The target is a Fur family transcriptional regulator from Bacteroidota.

Target sequence: MNTQKYIEDLLKSHSLKKTSARIEMLKIFLNYDYALSAKEIISHMKVSHDRVTIYRTLGSFEEHGILHKASEDSHGIRYAMCSHECPEKVHSDEHVHLICENCSQTYCLEDIKIPKIKVLEKFLAQKINYTINGVCNACLSSLKTTNG

Starting minibinder, 67 residues: NEEIIEIAYQEFRRHFSREEIRRLFYDMMRIMGGEVVSRAELLRNFMHDVALAVEDKLEEEEAAHNQ

A model of the two together, with the target as the first chain:
Amino acid sequence: MNTQKYIEDLLKSHSLKKTSARIEMLKIFLNYDYALSAKEIISHMKVSHDRVTIYRTLGSFEEHGILHKASEDSHGIRYAMCSHECPEKVHSDEHVHLICENCSQTYCLEDIKIPKIKVLEKFLAQKINYTINGVCNACLSSLKTTNG
Amino acid sequence: NEEIIEIAYQEFRRHFSREEIRRLFYDMMRIMGGEVVSRAELLRNFMHDVALAVEDKLEEEEAAHNQ
């Protein structure tokens, strides 16, 4: 997969100028398999971008459907991209998220599909969240190495 | 919060209505999450955010014109 080409095509398809902030942010999201907050994005940026620029970029990407809200708590929104093939087609209501009870990271479990929920036929469902609370592989591995 | 919104509106009213400025403010607050900053820093951040929103608006208008 040509990551640079993929990112540039994605920005062009949404009529977004290819700024360094936009490209760098998407590269960061593609390097992680868990959702990221504004604070985490700021900490990962190699070039010191103004925090307000980061906030605005996250909001714009969510509005365009490039990112989705994977979770939200008192510390803010965590955002994620889809897998490598069709990020624009993935919504937060189309796959399962795992929240790690040890590190609080949110993972998109794209291999697990949300089943159709027939009981909602009486209501207009605008958003469906399917969340698993557990312990992620990184935390499990860390616990094993600590004990030897 | 209404004071910060009014200050920004007076500066950027050529580009945005008061309601649009209010929406931009709460959108920024949502993305910031629970980050604690001083009122002065919040004002400075929001004035910068609206300035960037003006740039985004002009970029959208340029793209639409070229179609």

Every structure and outcome here reflects a computer model's view of the interface, not a laboratory measurement.

## Round 1: D56Q

Against the target, the D56Q variant is predicted to perform worse than the parent sequence, meaning the best design so far. The mutation removes a negative charge from binder helix 3, but neither version docks reliably enough for contacts to explain the loss. D56 stays.

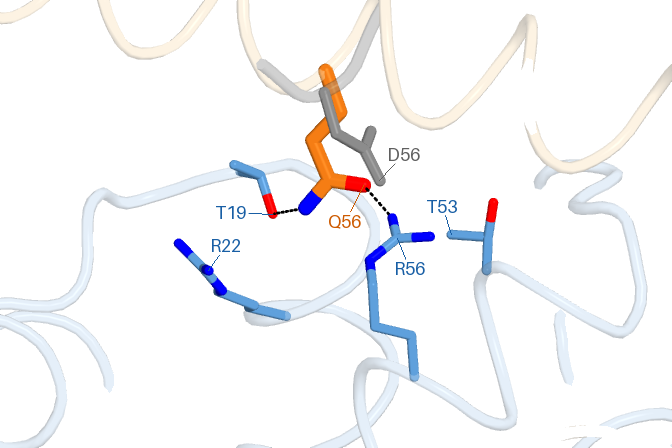
D56Q near target R22 and R56, with the old binder overlaid on the new pose (old side chain gray, new orange, target residues blue). Each close-up shows one of several predicted models, with close polar atoms joined by dashes; only those that persist from model to model count as bonds in the text.

## Round 2: M28I

The computed verdict on M28I is essentially unchanged binding. A branched hydrophobic side chain replaces a flexible one in binder helix 2, and the binder's placement remains uncertain. M28 is retained.

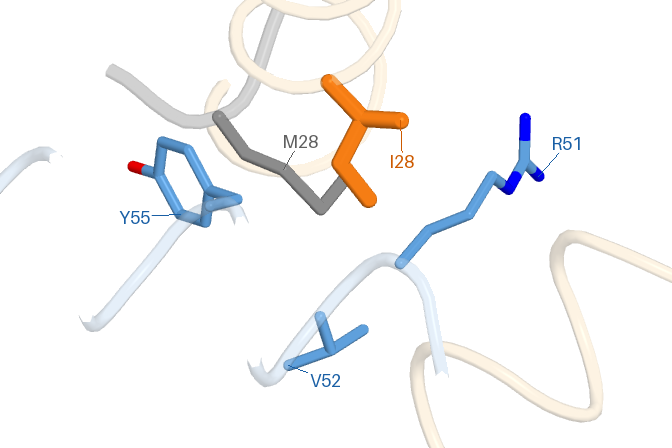
M28I with target R51, V52 and Y55.

## Round 3: D49K

The D49K variant is predicted to bind less favorably than the parent sequence. The mutation reverses a charge in binder helix 3, though without a trustworthy pose no contact can be blamed. D49K is dropped.

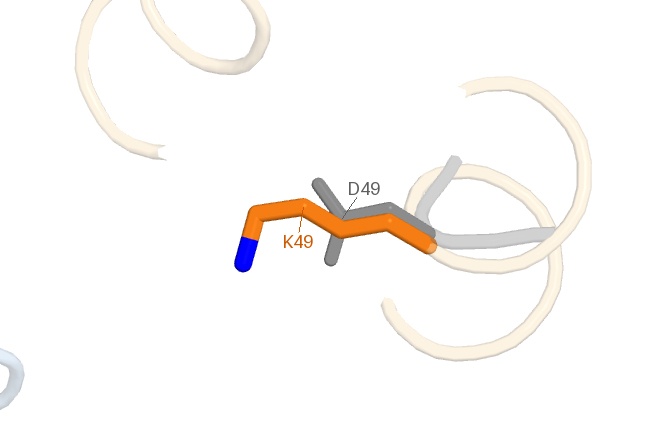
D49K, with the old binder overlaid on the new pose and no target residue near enough to draw.

## Round 4: E35K

If the binder undergoes E35K, its complex is expected to form less readily. This charge reversal lies in a binder loop, and both models are too uncertain to reveal a cause. E35 stays.

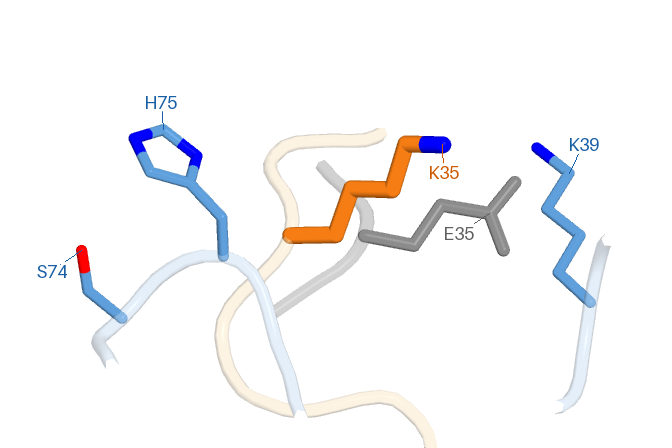
E35K near target K39, S74 and H75, with the old binder overlaid on the new pose.

## Round 5: L52I

The L52I variant is predicted to perform worse than the parent sequence. Isoleucine generally suits helices less well than leucine, which may matter in binder helix 3, but there are no dependable contacts to compare. L52 is kept.

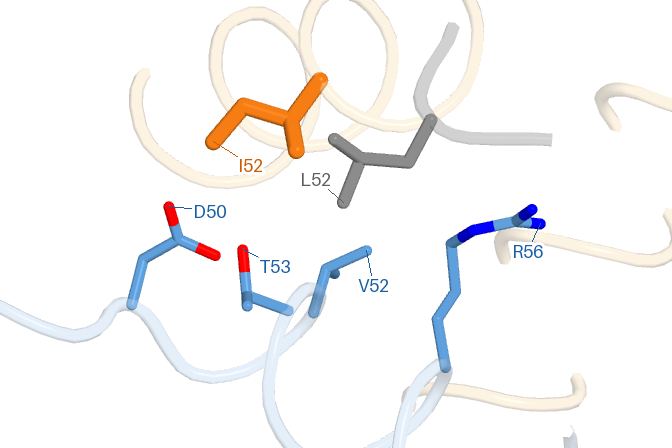
L52I with target D50, V52, T53 and R56.

## Round 6: D56F

The modelled verdict on D56F is reduced binding. An aromatic ring replaces a small acid in binder helix 3, and the docking remains too ambiguous to interpret. The starting design is still the parent sequence.

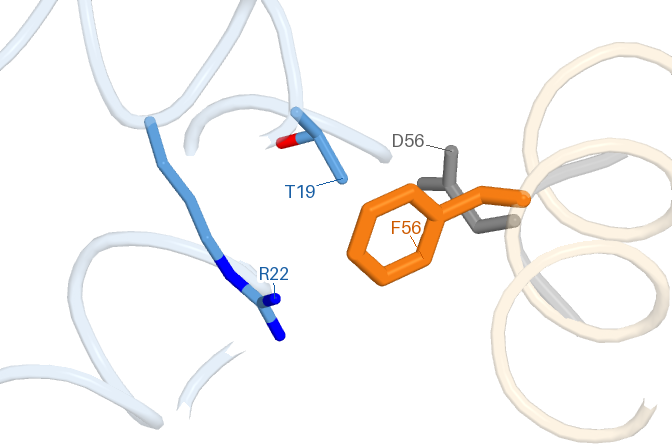
D56F near target T19 and R22, with the old binder overlaid on the new pose.

## Round 7: E60Q

The E60Q variant is predicted to bind more favorably than the parent sequence. The binder now takes a well-defined position, with Q60 in its helix 3 hydrogen bonding to the backbone of target S15. Unlike a charged glutamate, glutamine can donate a hydrogen bond, which may suit it to this target loop. E60Q is carried forward.

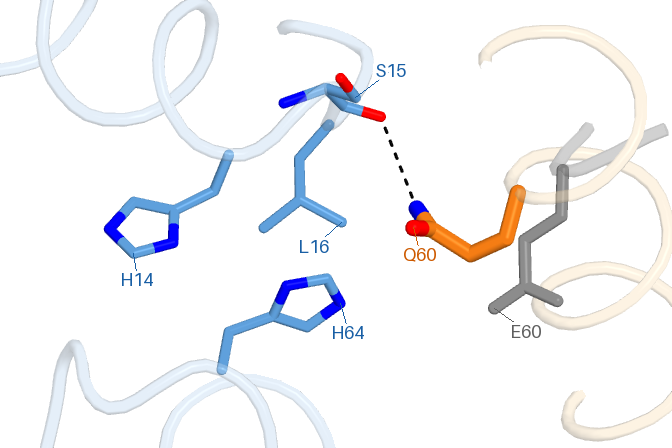
E60Q with target H14, S15, L16 and H64.

## Round 8: H48R

With H48R, the complex is predicted to form more readily. In binder helix 3, histidine only rests against target V52. Arginine keeps that contact, packs and forms a salt bridge with target D50, and hydrogen bonds to target T53. Its length and positive charge probably let it use the polar groups around the valine.

Elsewhere, binder M28 gains packing against target Y55, and binder D56 against target R56. H48R joins the parent sequence.

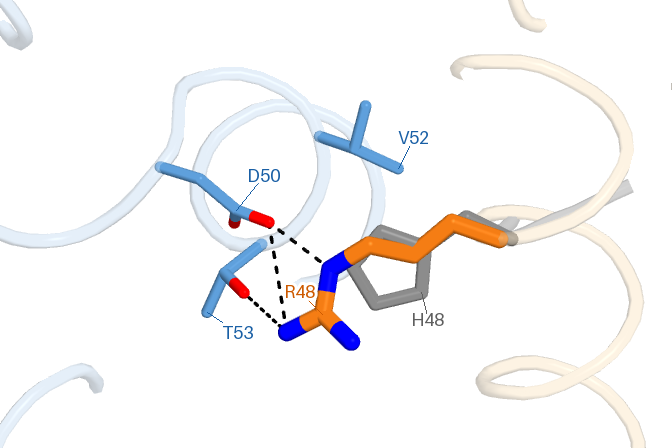
H48R with target D50, V52 and T53.

## Round 9: M32R

The M32R variant is predicted to perform far worse than the parent sequence. Both side chains reach from binder helix 2 to target Y55, while binder D56 loses its packing against target R56. These contacts hardly explain so large a drop, though placing a charge in a hydrophobic contact is a plausible cost. M32 stays.

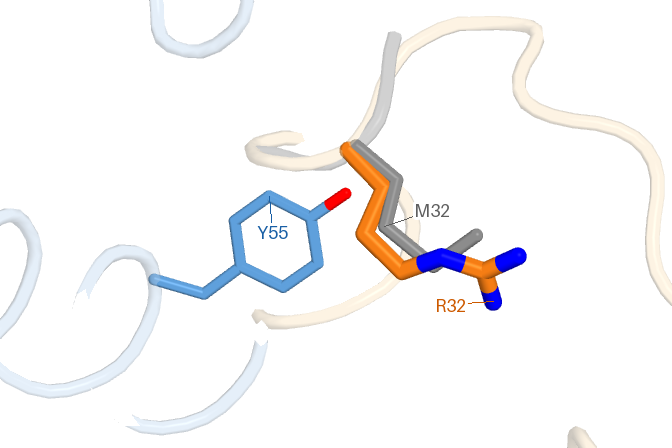
M32R with target Y55.

## Round 10: E59D

The computed verdict on E59D is greatly reduced binding. From binder helix 3, glutamate lies against target L16 and K17, hydrogen bonds to the K17 backbone and forms a salt bridge with target R22. Aspartate engages only target K17, through packing and a salt bridge. Binder E62 loses its own bridge to that lysine, and binder D56 its packing against target R56.

Since the charge is conserved, the likely problem is reach: aspartate is one methylene shorter. E59 is retained.

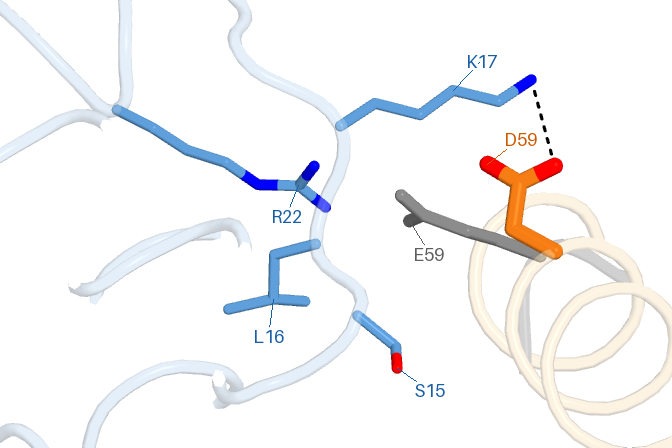
E59D with target S15, L16, K17 and R22.

## Round 11: D49Y

The D49Y variant is expected to bind more favorably than the parent sequence. The aspartate in binder helix 3 touches target V52 and forms a salt bridge with target R56. Tyrosine spreads across target V52, Y55 and R56, and hydrogen bonds to that arginine. Its broader coverage of the target helix appears to outweigh the lost ion pair.

Binder R30 also gains a backbone-to-backbone hydrogen bond with target I77, and binder A53 now packs against target R56 while binder D56 ceases to. D49Y is carried forward.

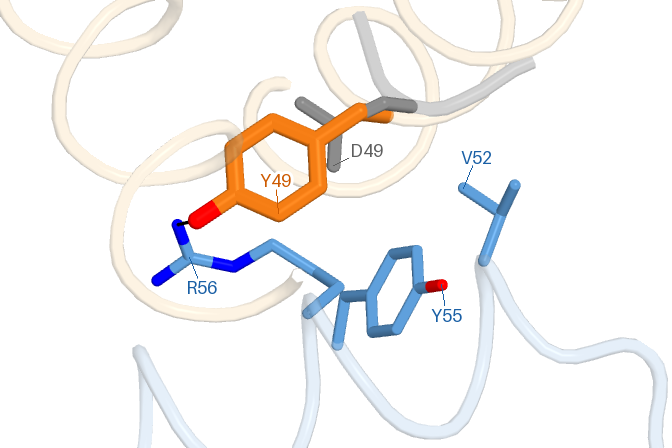
D49Y with target V52, Y55 and R56.

## Round 12: E59L

If the binder undergoes E59L, its complex is expected to form less readily. Leucine makes no lasting target contact, giving up glutamate's hold on target L16, K17 and R22, and binder R48 stops packing against target D50. Together with E59D, this suggests that the position needs both length and an acidic tip. E59 stays.

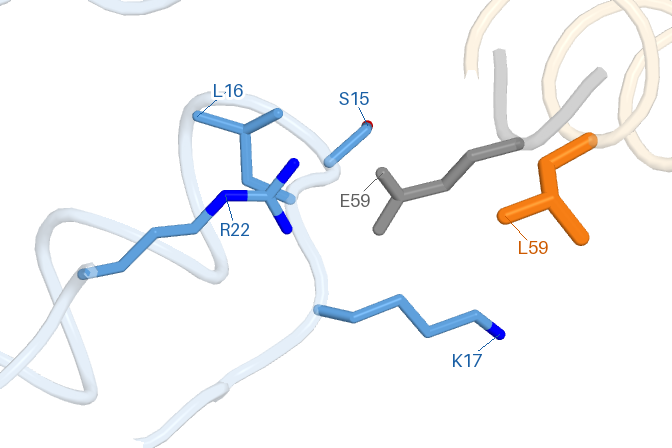
E59L with target S15, L16, K17 and R22.

## Round 13: D56E

The D56E variant is predicted to perform on par with the parent sequence. Aspartate forms salt bridges with target R22 and R56. Glutamate keeps only the latter, touches target L16 and hydrogen bonds to target S60 and H64, but approaches the like charge of target E63.

Binder Q60 gains a hydrogen bond to the backbone of target H14, while binder R30 loses its backbone bond to target I77 and binder R48 its packing against target D50. Gains and losses seem to cancel, and D56 is kept.

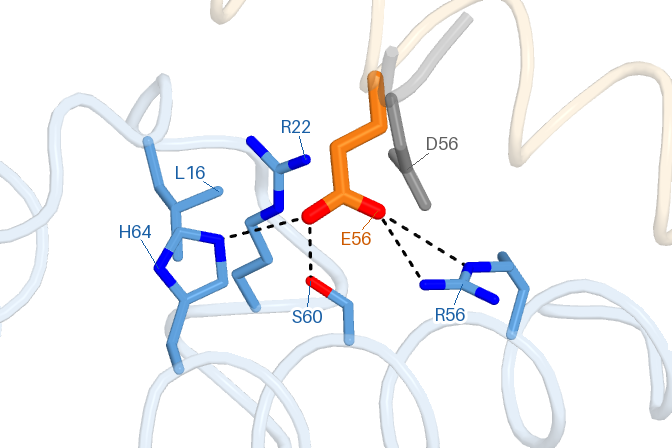
D56E with target L16, R22, R56, S60 and H64.

## Round 14: N45E

The modelled verdict on N45E is roughly unchanged binding. Glutamate preserves this helix 3 position's contact with target V52 and adds a salt bridge to target R51. The pair may only repay the cost of drawing both charges out of water. N45 stays.

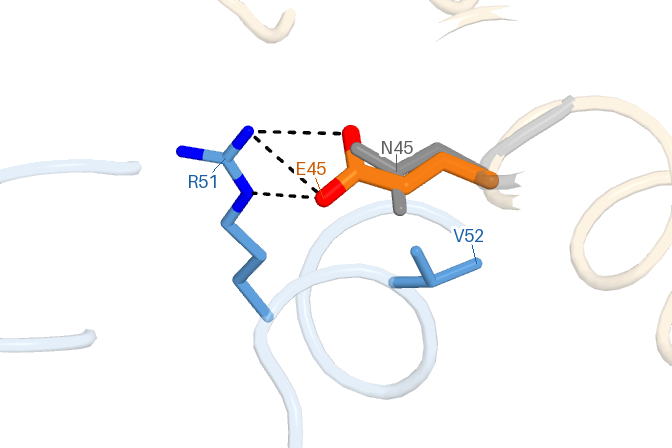
N45E with target R51 and V52.

## Round 15: D56Q

The D56Q variant is predicted to bind about as favorably as the current parent sequence. Glutamine trades the salt bridges with target R22 and R56 for hydrogen bonds to target R56 and S60, plus packing against that serine. Binder R48 no longer packs against target D50.

The same mutation fares worse in round 1, so its effect apparently depends on the surrounding sequence. D56 is retained.

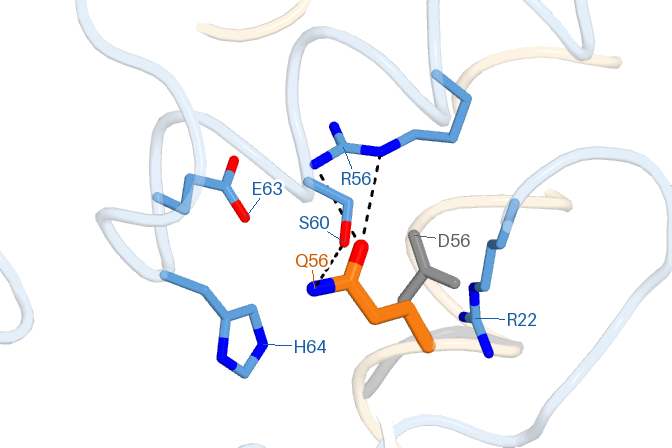
D56Q with target R22, R56, S60, E63 and H64.

## Round 16: N45L

With N45L, the complex is predicted to form about as readily. Leucine leans on target R51 as well as V52, whereas asparagine meets only the valine. Amide, acid and hydrocarbon all fare alike, suggesting a tolerant position. The parent sequence is unchanged.

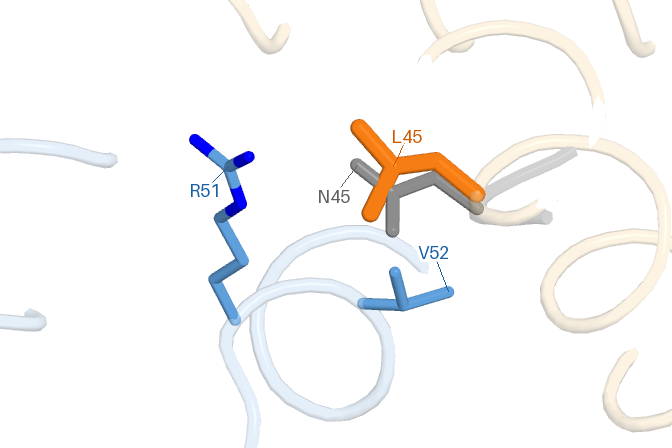
N45L with target R51 and V52.

## Round 17: M28F

The M28F variant is predicted to perform on par with the parent sequence. Methionine in binder helix 2 only grazes target Y55, whereas phenylalanine packs against it. Any benefit may be offset because binder R30 loses its backbone bond to target I77 and binder R48 its packing against target D50. M28 stays.

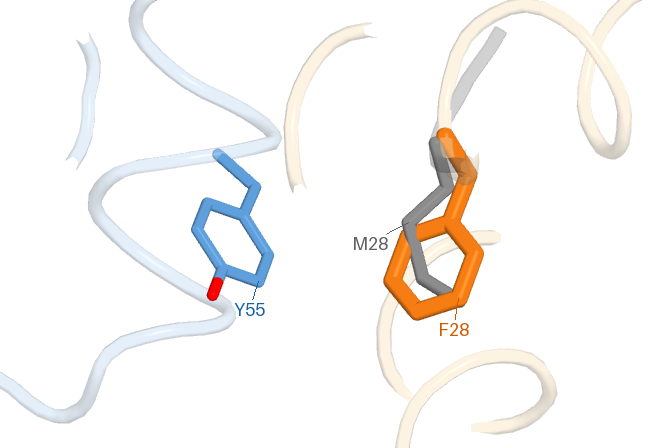
M28F with target Y55.

## What the predictions favor

The best design combines E60Q, H48R and D49Y. It has a confidently modelled interface and is predicted to bind far better than the start.

Final sequence: NEEIIEIAYQEFRRHFSREEIRRLFYDMMRIMGGEVVSRAELLRNFMRYVALAVEDKLEQEEAAHNQ

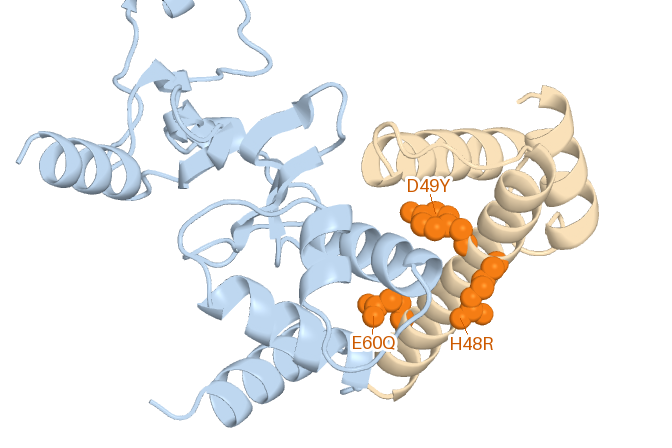
The final complex, with the target pale blue, the binder pale orange and the side chains changed by E60Q, H48R and D49Y as orange spheres.

The predictions favor an interface carried mainly by binder helix 3. They prefer a long positive side chain, R48, beside target D50, and a hydrogen-bonding aromatic, Y49, across target V52, Y55 and R56. Farther along, they favor a full-length acid, E59, reaching target K17 and R22, and a neutral amide, Q60, at the backbone of target S15.

In support, binder I31 and M32 offer hydrophobic surface to target Y55, and binder L52 and A53 to target R56. Binder R30, E35 and E62 pair with the opposite charges of target E72, R51 and K17, respectively. In the improved binder, position 56 accepts an acid or glutamine, and extra contacts at positions 28 and 45 bring no clear predicted gain.

The changes most worth avoiding in the binder are arginine at 32 and a shortened acid at 59, followed by leucine at 59. Lysine at 35 or 49, isoleucine at 52 and phenylalanine at 56 are also disfavored, although that evidence comes only from the starting design, whose placement is uncertain.